Biochemist: One glutamate on this target is met by a tyrosine and an arginine together, both from the light chain of an antibody Fv. The target is a HicB-like antitoxin domain-containing protein from Bacillota.

Its sequence is: MKIGYYAIFDYNEYDEKEEAYGISISFPDIPECISCARSEEEGLLMAQEALKLNTLTMQVYELPKMTPLKDINLKDNEKAFFISYNTEDIDLSEFTFYDDEGNVIFLQRK

The starting Fv is: VH: QVQLKESGPGILQPSQTLSLTCSFSGFPPFFPAMIISWIRQPSGKGLEWLAHILLAGFKYYNPSLKSRLKISKDTSNNQVFLKITSVDTADTATYYCVQSPFDYWGQGTSVTVSS VL: DIVLTQSPGSLAVSLGQRATISCRASESVTSSGTSYVHWYQQKPGQPPKLLIYRSSYRASGIPDRFSGSGSRTDFTLTINPVEADDVATYYCQQVKKKPLTFGAGTKLEIK

The two are predicted to dock like this:
Amino acid sequence: MKIGYYAIFDYNEYDEKEEAYGISISFPDIPECISCARSEEEGLLMAQEALKLNTLTMQVYELPKMTPLKDINLKDNEKAFFISYNTEDIDLSEFTFYDDEGNVIFLQRK
Amino acid sequence: QVQLKESGPGILQPSQTLSLTCSFSGFPPFFPAMIISWIRQPSGKGLEWLAHILLAGFKYYNPSLKSRLKISKDTSNNQVFLKITSVDTADTATYYCVQSPFDYWGQGTSVTVSS
Amino acid sequence: DIVLTQSPGSLAVSLGQRATISCRASESVTSSGTSYVHWYQQKPGQPPKLLIYRSSYRASGIPDRFSGSGSRTDFTLTINPVEADDVATYYCQQVKKKPLTFGAGTKLEIK
Repeated sequence: MKIGYYAIFDYNEYDEKEEAYGISISFPDIPECISCARSEEEGLLMAQEALKLNTLTMQVYELPKMTPLKDINLKDNEKAFFISYNTEDIDLSEFTFYDDEGNVIFLQRK
Repeated sequence: QVQLKESGPGILQPSQTLSLTCSFSGFPPFFPAMIISWIRQPSGKGLEWLAHILLAGFKYYNPSLKSRLKISKDTSNNQVFLKITSVDTADTATYYCVQSPFDYWGQGTSVTVSS
Repeated sequence: DIVLTQSPGSLAVSLGQRATISCRASESVTSSGTSYVHWYQQKPGQPPKLLIYRSSYRASGIPDRFSGSGSRTDFTLTINPVEADDVATYYCQQVKKKPLTFGAGTKLEIK
């Protein structure tokens, strides 16, 4: 199954207070899904990982409707990218953790 | 096991800086996209979101308190920090760290600013 | 900031009856058909515990007597039937727009 949404890359100016320069990443259809990057190339990877993390436990009926690009209002410093992954390509070992006793800890909403 | 644990000074005086630590463990390897938030609750009152940090580094502050807040991280030690400068009695609360998107809460640490 | 107004501030309900708690947002918290409102239960001396996420989905381990509904600006948490273990304060939270904000809470008591 393919899961896909547009991400907004906000190309921020250097923030002297945070001593940071980078790209803020958000998903209009999944407000809790956010990320950041130092470059556009890194950003595409970080956006995909954030999307996976935030949709991993959703049932199909929980998935938000995708907003088409034409309905997304971009500011001058913003770009939109379509971010997607295939649920069949998920390596569950990346989401599995072990406690000190060797028991499997699964990632899920409590 | 997945755990978050807050630590702080317990008691401090007005004008001092409150320093809080969130120590966490048991989370899966996707830590760059994980978010640690600080939320506080005065005794018998409601909840106030203070700040959050992505473990990849990006930060956001509640605008009403932004001038007094600094959030930071030490990913090698699985810790997130919050500083609140120039405290007064209104900052007396239980402080929680919270992991998103999986909604794990620490037990909270009580902070009293006494005059 | 999105303001969440909860009502009532407190209520007393007999065991076995229905409790209904309202949360109204100052602007829509719905995007693409999904409502970004969560409900928490908090007992004294404990952190908040997630009950309902995205308006209507029960968190893991939450019994089906807890349900949520609503969209846009008007949201409801329903507890039916109320049990003694449900004595707590209940908070709604919106997560659509930063800063993240909570309702002031509704205290549930048993008559």

Structural biologist: That glutamate is E62. Target residues have no prefix, while H: and L: mark the binder's heavy and light chains, each numbered sequentially. Every structure and binding effect here is computed, not measured.

Biochemist: Would ordering L to K at position H:54 give me a better binder?

Structural biologist: No, a far worse one is predicted. H:L54, in CDR-H2, rests against I34 and S35 on a target strand. Lysine yields no reliable pose, perhaps because it brings a charge into a greasy contact.

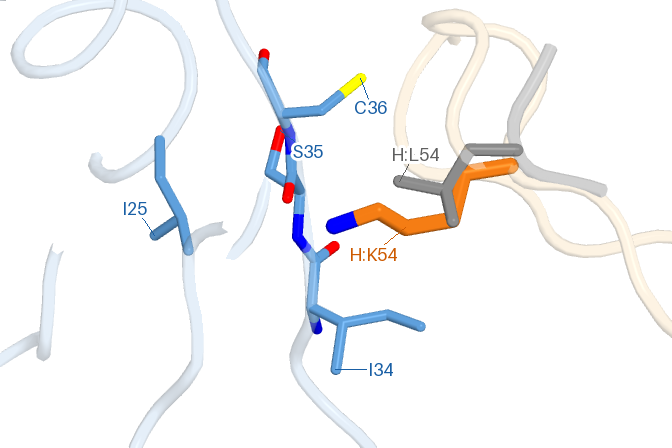
L to K at H:54, overlaid on the parent pose near I34, S35 and C36, with the old side chain gray, the new one orange and target residues blue. Each close-up shows one of several predicted models, with close polar atoms joined by dashes; the text follows the consensus of the predictions, so the two can differ.

Biochemist: What is the expected outcome of S to L at position L:32?

Structural biologist: Probably greatly diminished binding. This CDR-L1 serine hydrogen bonds to D29, T67 and the K65 backbone. The leucine variant has no trustworthy placement, and I suspect it is too bulky for that polar niche.

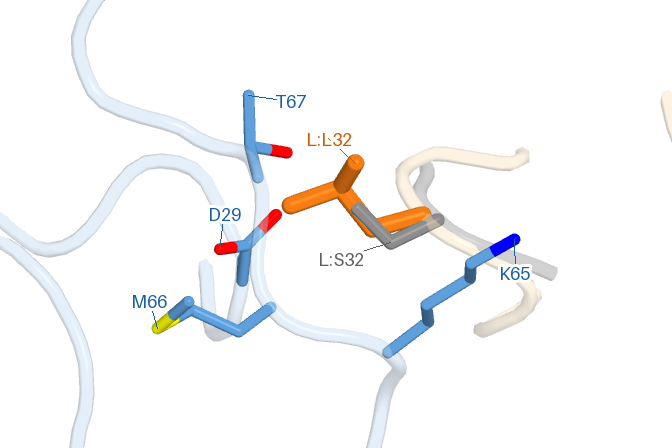
S to L at L:32, overlaid on the parent pose beside D29, K65 and T67.

Biochemist: Is it true that Y to W at position L:53 would leave binding unaffected?

Structural biologist: No, predicted binding drops. This framework tyrosine hydrogen bonds to E62 and lies against it and R109. Tryptophan's contacts are uncertain, but its larger ring lacks the hydroxyl that likely reaches the glutamate.

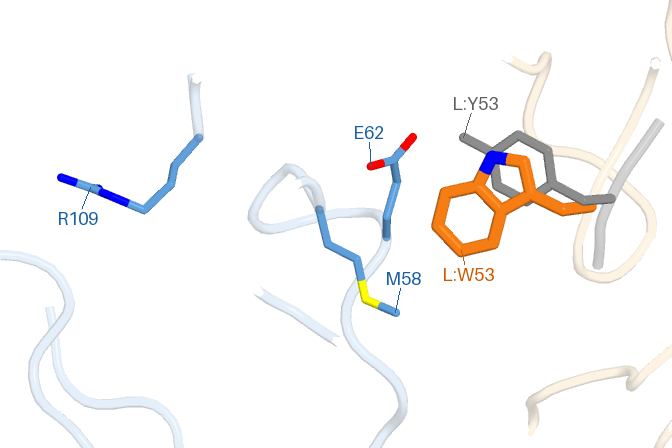
Y to W at L:53, with M58, E62 and R109.

Biochemist: How does L to F at position H:54 alter recognition of the target?

Structural biologist: Modelled recognition worsens sharply. Leucine's contact with I34 and S35 gives way to an unresolved pose. Phenylalanine is hydrophobic too, so shape seems to matter as well.

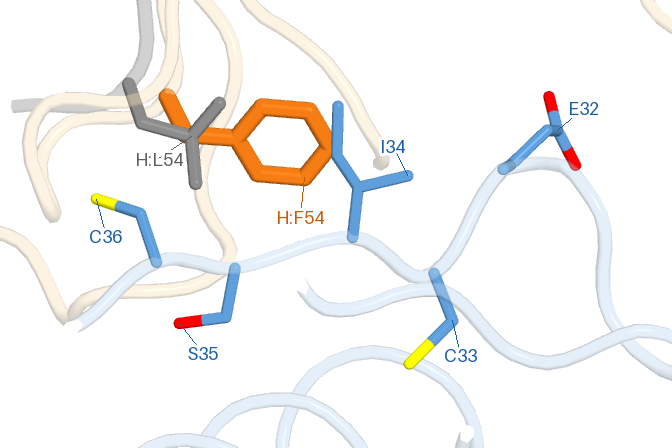
L to F at H:54, overlaid on the parent pose by I34, S35 and C36.

Biochemist: Is binding enhanced by Y to K at position L:57?

Structural biologist: No, it is predicted to be much diminished. This CDR-L2 tyrosine lies against Y61 and E62 and hydrogen bonds to the Y61 backbone. Lysine gives no dependable pose despite the nearby acid, possibly because it offers no flat face.

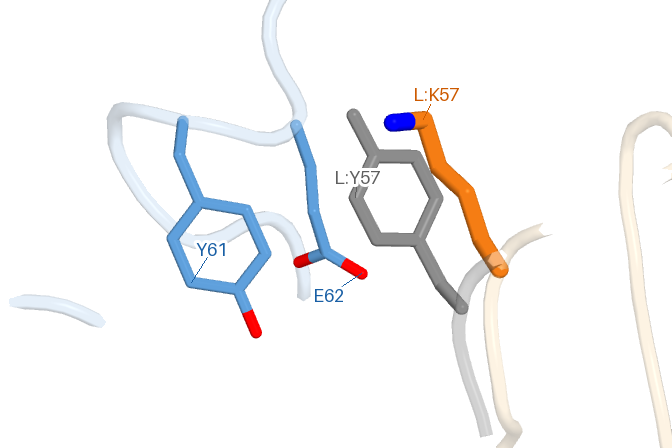
Y to K at L:57, with Y61 and E62.

Biochemist: Would K to E at position L:98 give me a better binder?

Structural biologist: No, a far worse one in the prediction. This CDR-L3 lysine has no persistent target contact, yet glutamate leaves the complex poorly defined. The contacts don't explain it, though added negative charge may sit badly with an acidic target.

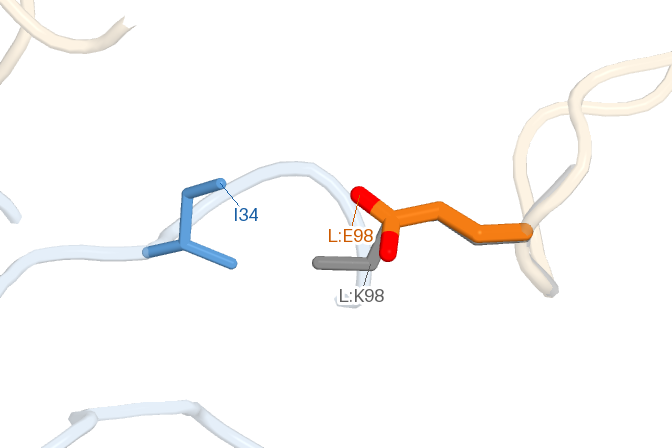
K to E at L:98, overlaid on the parent pose with I34.

Biochemist: What should I expect from P to S at position H:28?

Structural biologist: Probably improved binding, so this becomes the parent sequence. The CDR-H1 proline only grazes E94 and F97, and serine only grazes T96. The gains lie elsewhere: H:G26 forms a backbone hydrogen bond with Y98, H:F102 meets F97, and L:S32 settles against D29. Removing proline's constraint may let the loop adjust.

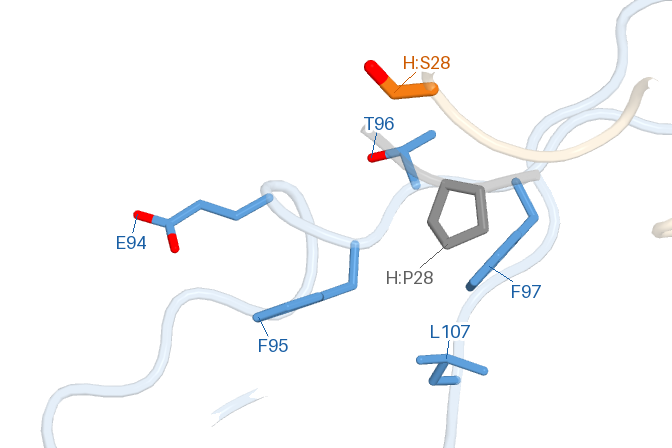
P to S at H:28, with E94, T96 and F97.

Biochemist: Would A to I at position H:33 leave binding unaffected?

Structural biologist: No, computed binding falls steeply. This CDR-H1 alanine sits against A50 on a target helix. Isoleucine produces no credible pose, suggesting too little room for a branched side chain.

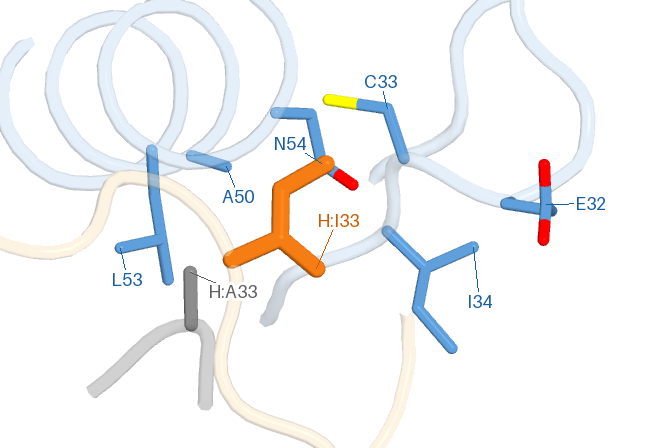
A to I at H:33, overlaid on the parent pose near I34, A50 and L53.

Biochemist: How does Y to R at position L:36 affect recognition?

Structural biologist: It becomes far worse in the model. The CDR-L1 tyrosine rests on P31 and hydrogen bonds to the D29 backbone. Arginine's placement is uncertain; it can donate hydrogen bonds, but presumably cannot match the ring's fit on proline.

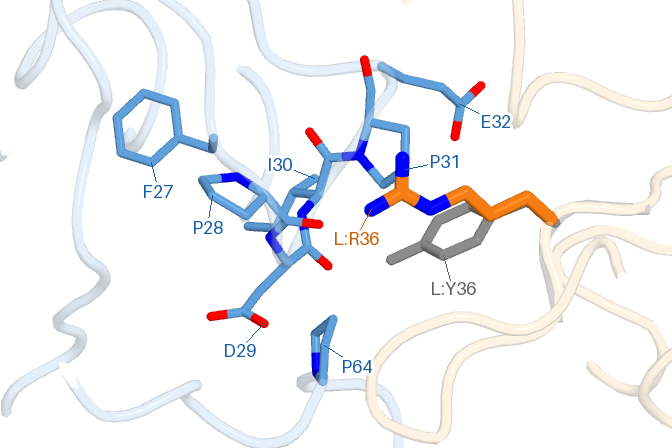
Y to R at L:36, overlaid on the parent pose by D29 and P31.

Biochemist: Does R to Y at position L:54 enhance binding?

Structural biologist: No, a large loss is predicted. This CDR-L2 arginine leans on M58 and forms a salt bridge with E62. Tyrosine gives no reliable pose, plausibly because it cannot supply that charge pairing.

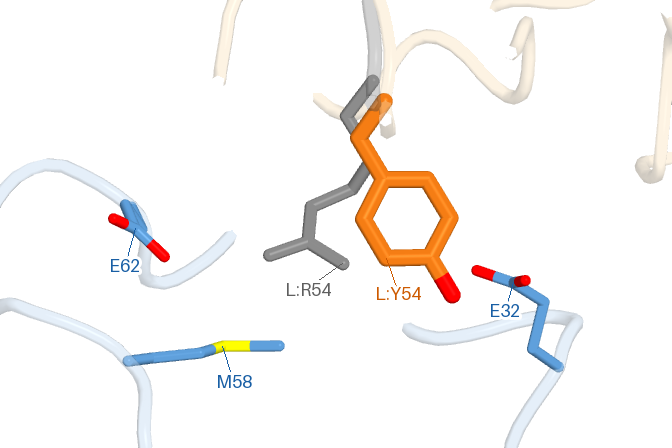
R to Y at L:54, overlaid on the parent pose with M58 and E62.

Biochemist: Would ordering F to A at position H:58 get me a better binder?

Structural biologist: Yes, a far better one is predicted, and the parent sequence takes this edit too. The CDR-H2 phenylalanine touches S24 and C36, while alanine keeps only C36. H:L54 now reaches C36 and the H:A56 backbone hydrogen bonds to Y21, although H:M34 loses L53. The ring may have been holding the loop away from the strand.

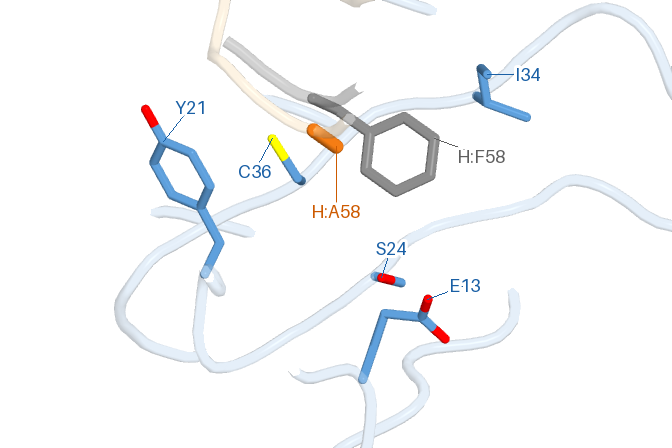
F to A at H:58, with Y21, S24 and C36.

Biochemist: What is the expected outcome of A to G at position H:33?

Structural biologist: Probably diminished binding. Glycine keeps the backbone hydrogen bond that alanine now makes to E49, but loses the packing against A50. H:M34 regains L53 and L:S31 bonds to the P28 backbone, apparently without compensating. With isoleucine also disfavored, a methyl group looks like the size that fits.

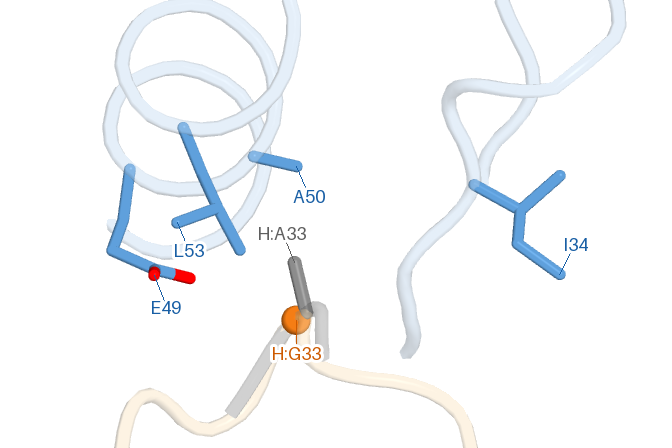
A to G at H:33, with E49, A50 and L53.

Biochemist: Is it true that Y to H at position L:57 makes no difference?

Structural biologist: No, predicted binding drops. Histidine still lies against Y61 and E62, but the hydrogen bond to the Y61 backbone goes, as does L:Y53's contact with K110. Either the missing bond or the smaller, more polar ring could be responsible.

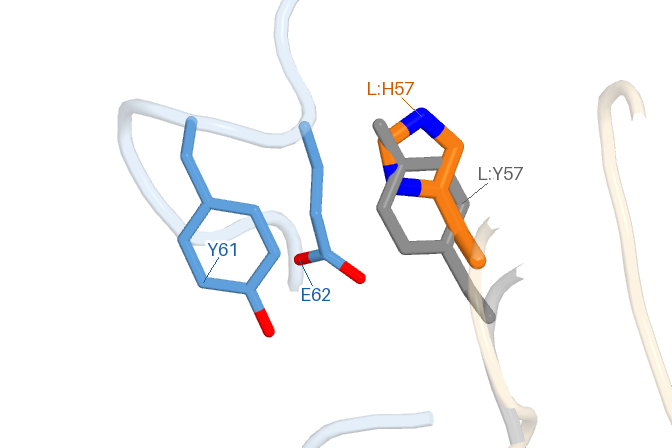
Y to H at L:57, with Y61 and E62.

Biochemist: How does Y to R at position H:61 alter recognition?

Structural biologist: Modelled recognition is about unchanged, so the parent sequence stays. This CDR-H2 tyrosine has no lasting contact, whereas arginine touches E16 and forms a salt bridge with it. However, H:L54 loses C36, H:Y60 loses I34 and L:T34 loses P64, which may cancel the gain.

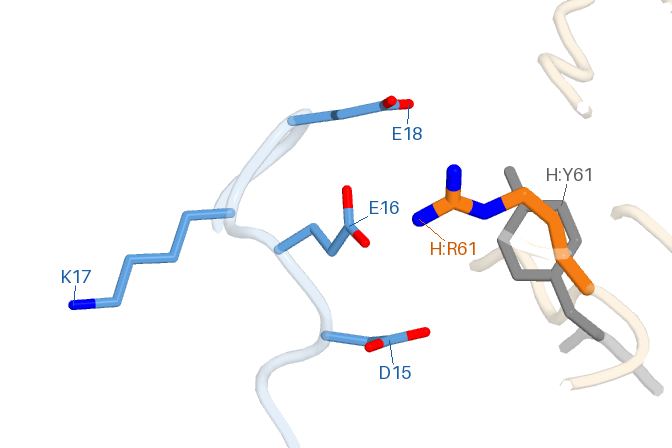
Y to R at H:61, with D15, E16 and E18.

Biochemist: Is binding enhanced by Y to F at position L:57?

Structural biologist: No, it is essentially unaltered in the prediction, and tyrosine stays. Phenylalanine keeps the packing on Y61 and E62 without the hydrogen bond. That bond therefore seems dispensable, and histidine and lysine more likely suffer from lacking a broad, nonpolar ring.

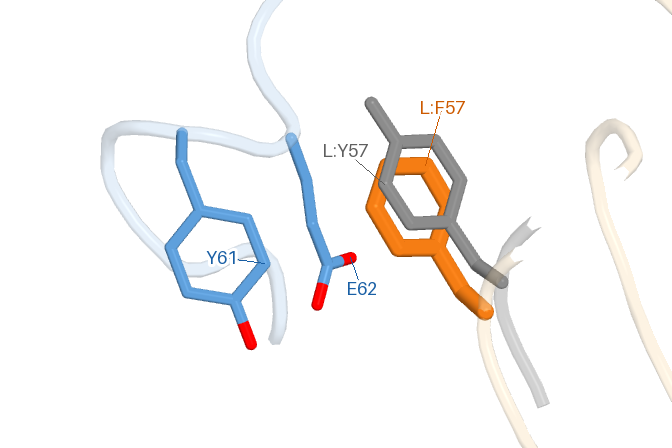
Y to F at L:57, with Y61 and E62.

Biochemist: Would L to N at position H:54 give me a better binder?

Structural biologist: No, the prediction is far worse. Asparagine trades leucine's packing on I34, S35 and C36 for hydrogen bonds to S35 and the I34 backbone. The pose shifts: H:H52 meets I34 and H:K59 pairs with E18, but H:F27 loses F97, H:F102 loses L107 and H:A56 loses its bond to Y21. Polar bonds seem a poor substitute for leucine's nonpolar fit.

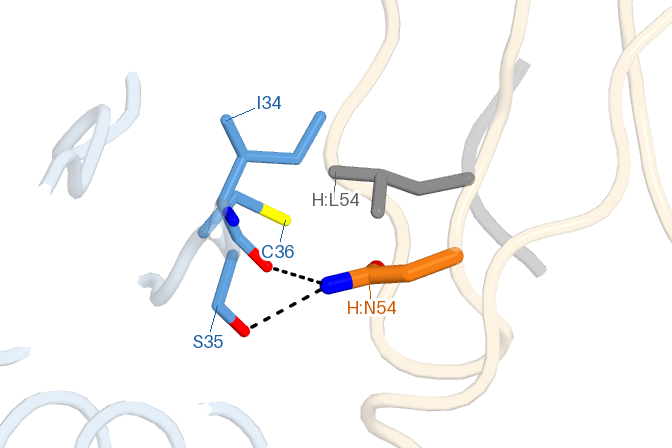
L to N at H:54, with I34, S35 and C36.

Biochemist: What do you expect from P to L at position H:32?

Structural biologist: Probably improved binding, and the edit joins the parent sequence. Both side chains touch M46 from CDR-H1, but the pose moves. H:Q3 gains Y98 and H:P29 gains E94 and F95, while H:F27 leaves F97 and H:F31 leaves L53 and F95. Leucine may suit the methionine or free the backbone; the contacts don't distinguish these.

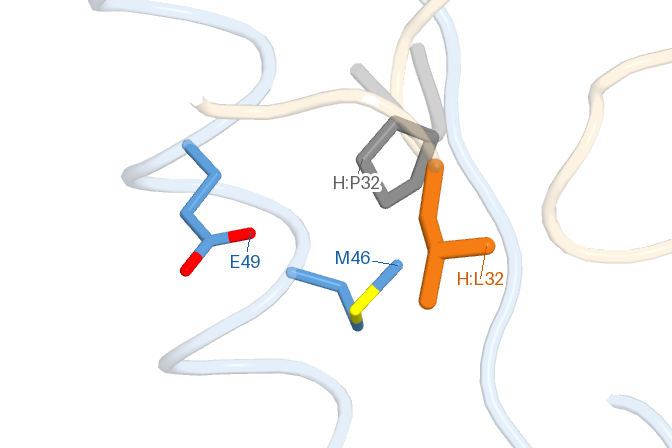
P to L at H:32, with M46 and E49.

Biochemist: Is it true that S to G at position L:32 would leave binding unaffected?

Structural biologist: Yes, essentially unaffected in the prediction, so serine is retained. Glycine gives up the hydrogen bonds to D29, T67 and K65, and merely brushes K65. L:T34 loses P64, while H:Q1 gains packing and a backbone hydrogen bond with Y98. Given the leucine result, smallness may matter more here than serine's bonds.

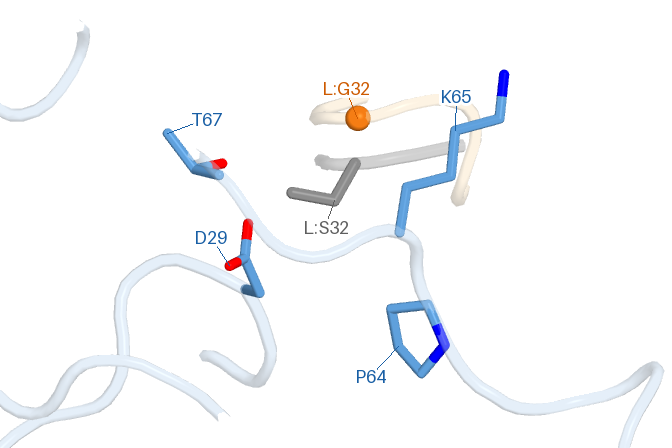
S to G at L:32, with D29, K65 and T67.

Biochemist: Which design comes out best overall?

Structural biologist: The one carrying P to S at H:28, F to A at H:58 and P to L at H:32. It is predicted to bind far better than the start, with a confidently modelled interface.

Its sequence is: VH: QVQLKESGPGILQPSQTLSLTCSFSGFSPFFLAMIISWIRQPSGKGLEWLAHILLAGAKYYNPSLKSRLKISKDTSNNQVFLKITSVDTADTATYYCVQSPFDYWGQGTSVTVSS VL: DIVLTQSPGSLAVSLGQRATISCRASESVTSSGTSYVHWYQQKPGQPPKLLIYRSSYRASGIPDRFSGSGSRTDFTLTINPVEADDVATYYCQQVKKKPLTFGAGTKLEIK

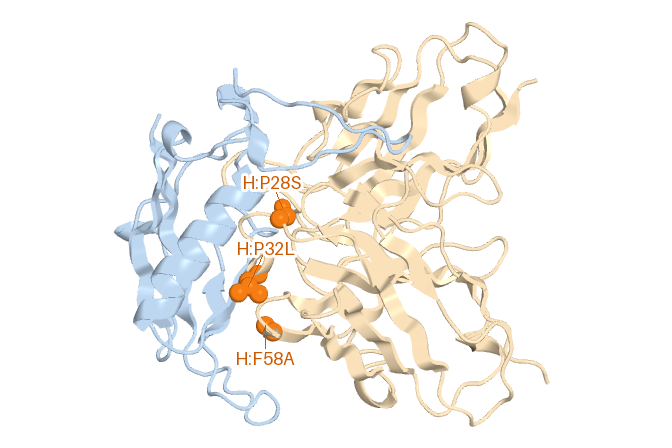
The whole final complex, with the target pale blue, the binder pale orange and side chains that differ from the start as orange spheres.

Biochemist: So what does this target want from a binder?

Structural biologist: From the heavy chain, the predictions favor closely sized nonpolar side chains: leucine at H:54 on the I34 to C36 strand, alanine at H:58 beside it, and alanine at H:33 against A50. They prefer serine at H:28 and leucine at H:32 to proline. H:F30 and H:F102 also cover the hydrophobic surface around L53, though neither is varied here.

From the light chain, they favor arginine at L:54 and tyrosine at L:53 around E62, tyrosine or phenylalanine at L:57 against Y61, tyrosine at L:36 on P31, and a small residue at L:32. They argue against bulk at H:33, H:58 and L:32, lysine, asparagine or phenylalanine at H:54, and glutamate at L:98. A new salt bridge or hydrogen bond brings no predicted gain in the variants that give up packing for it.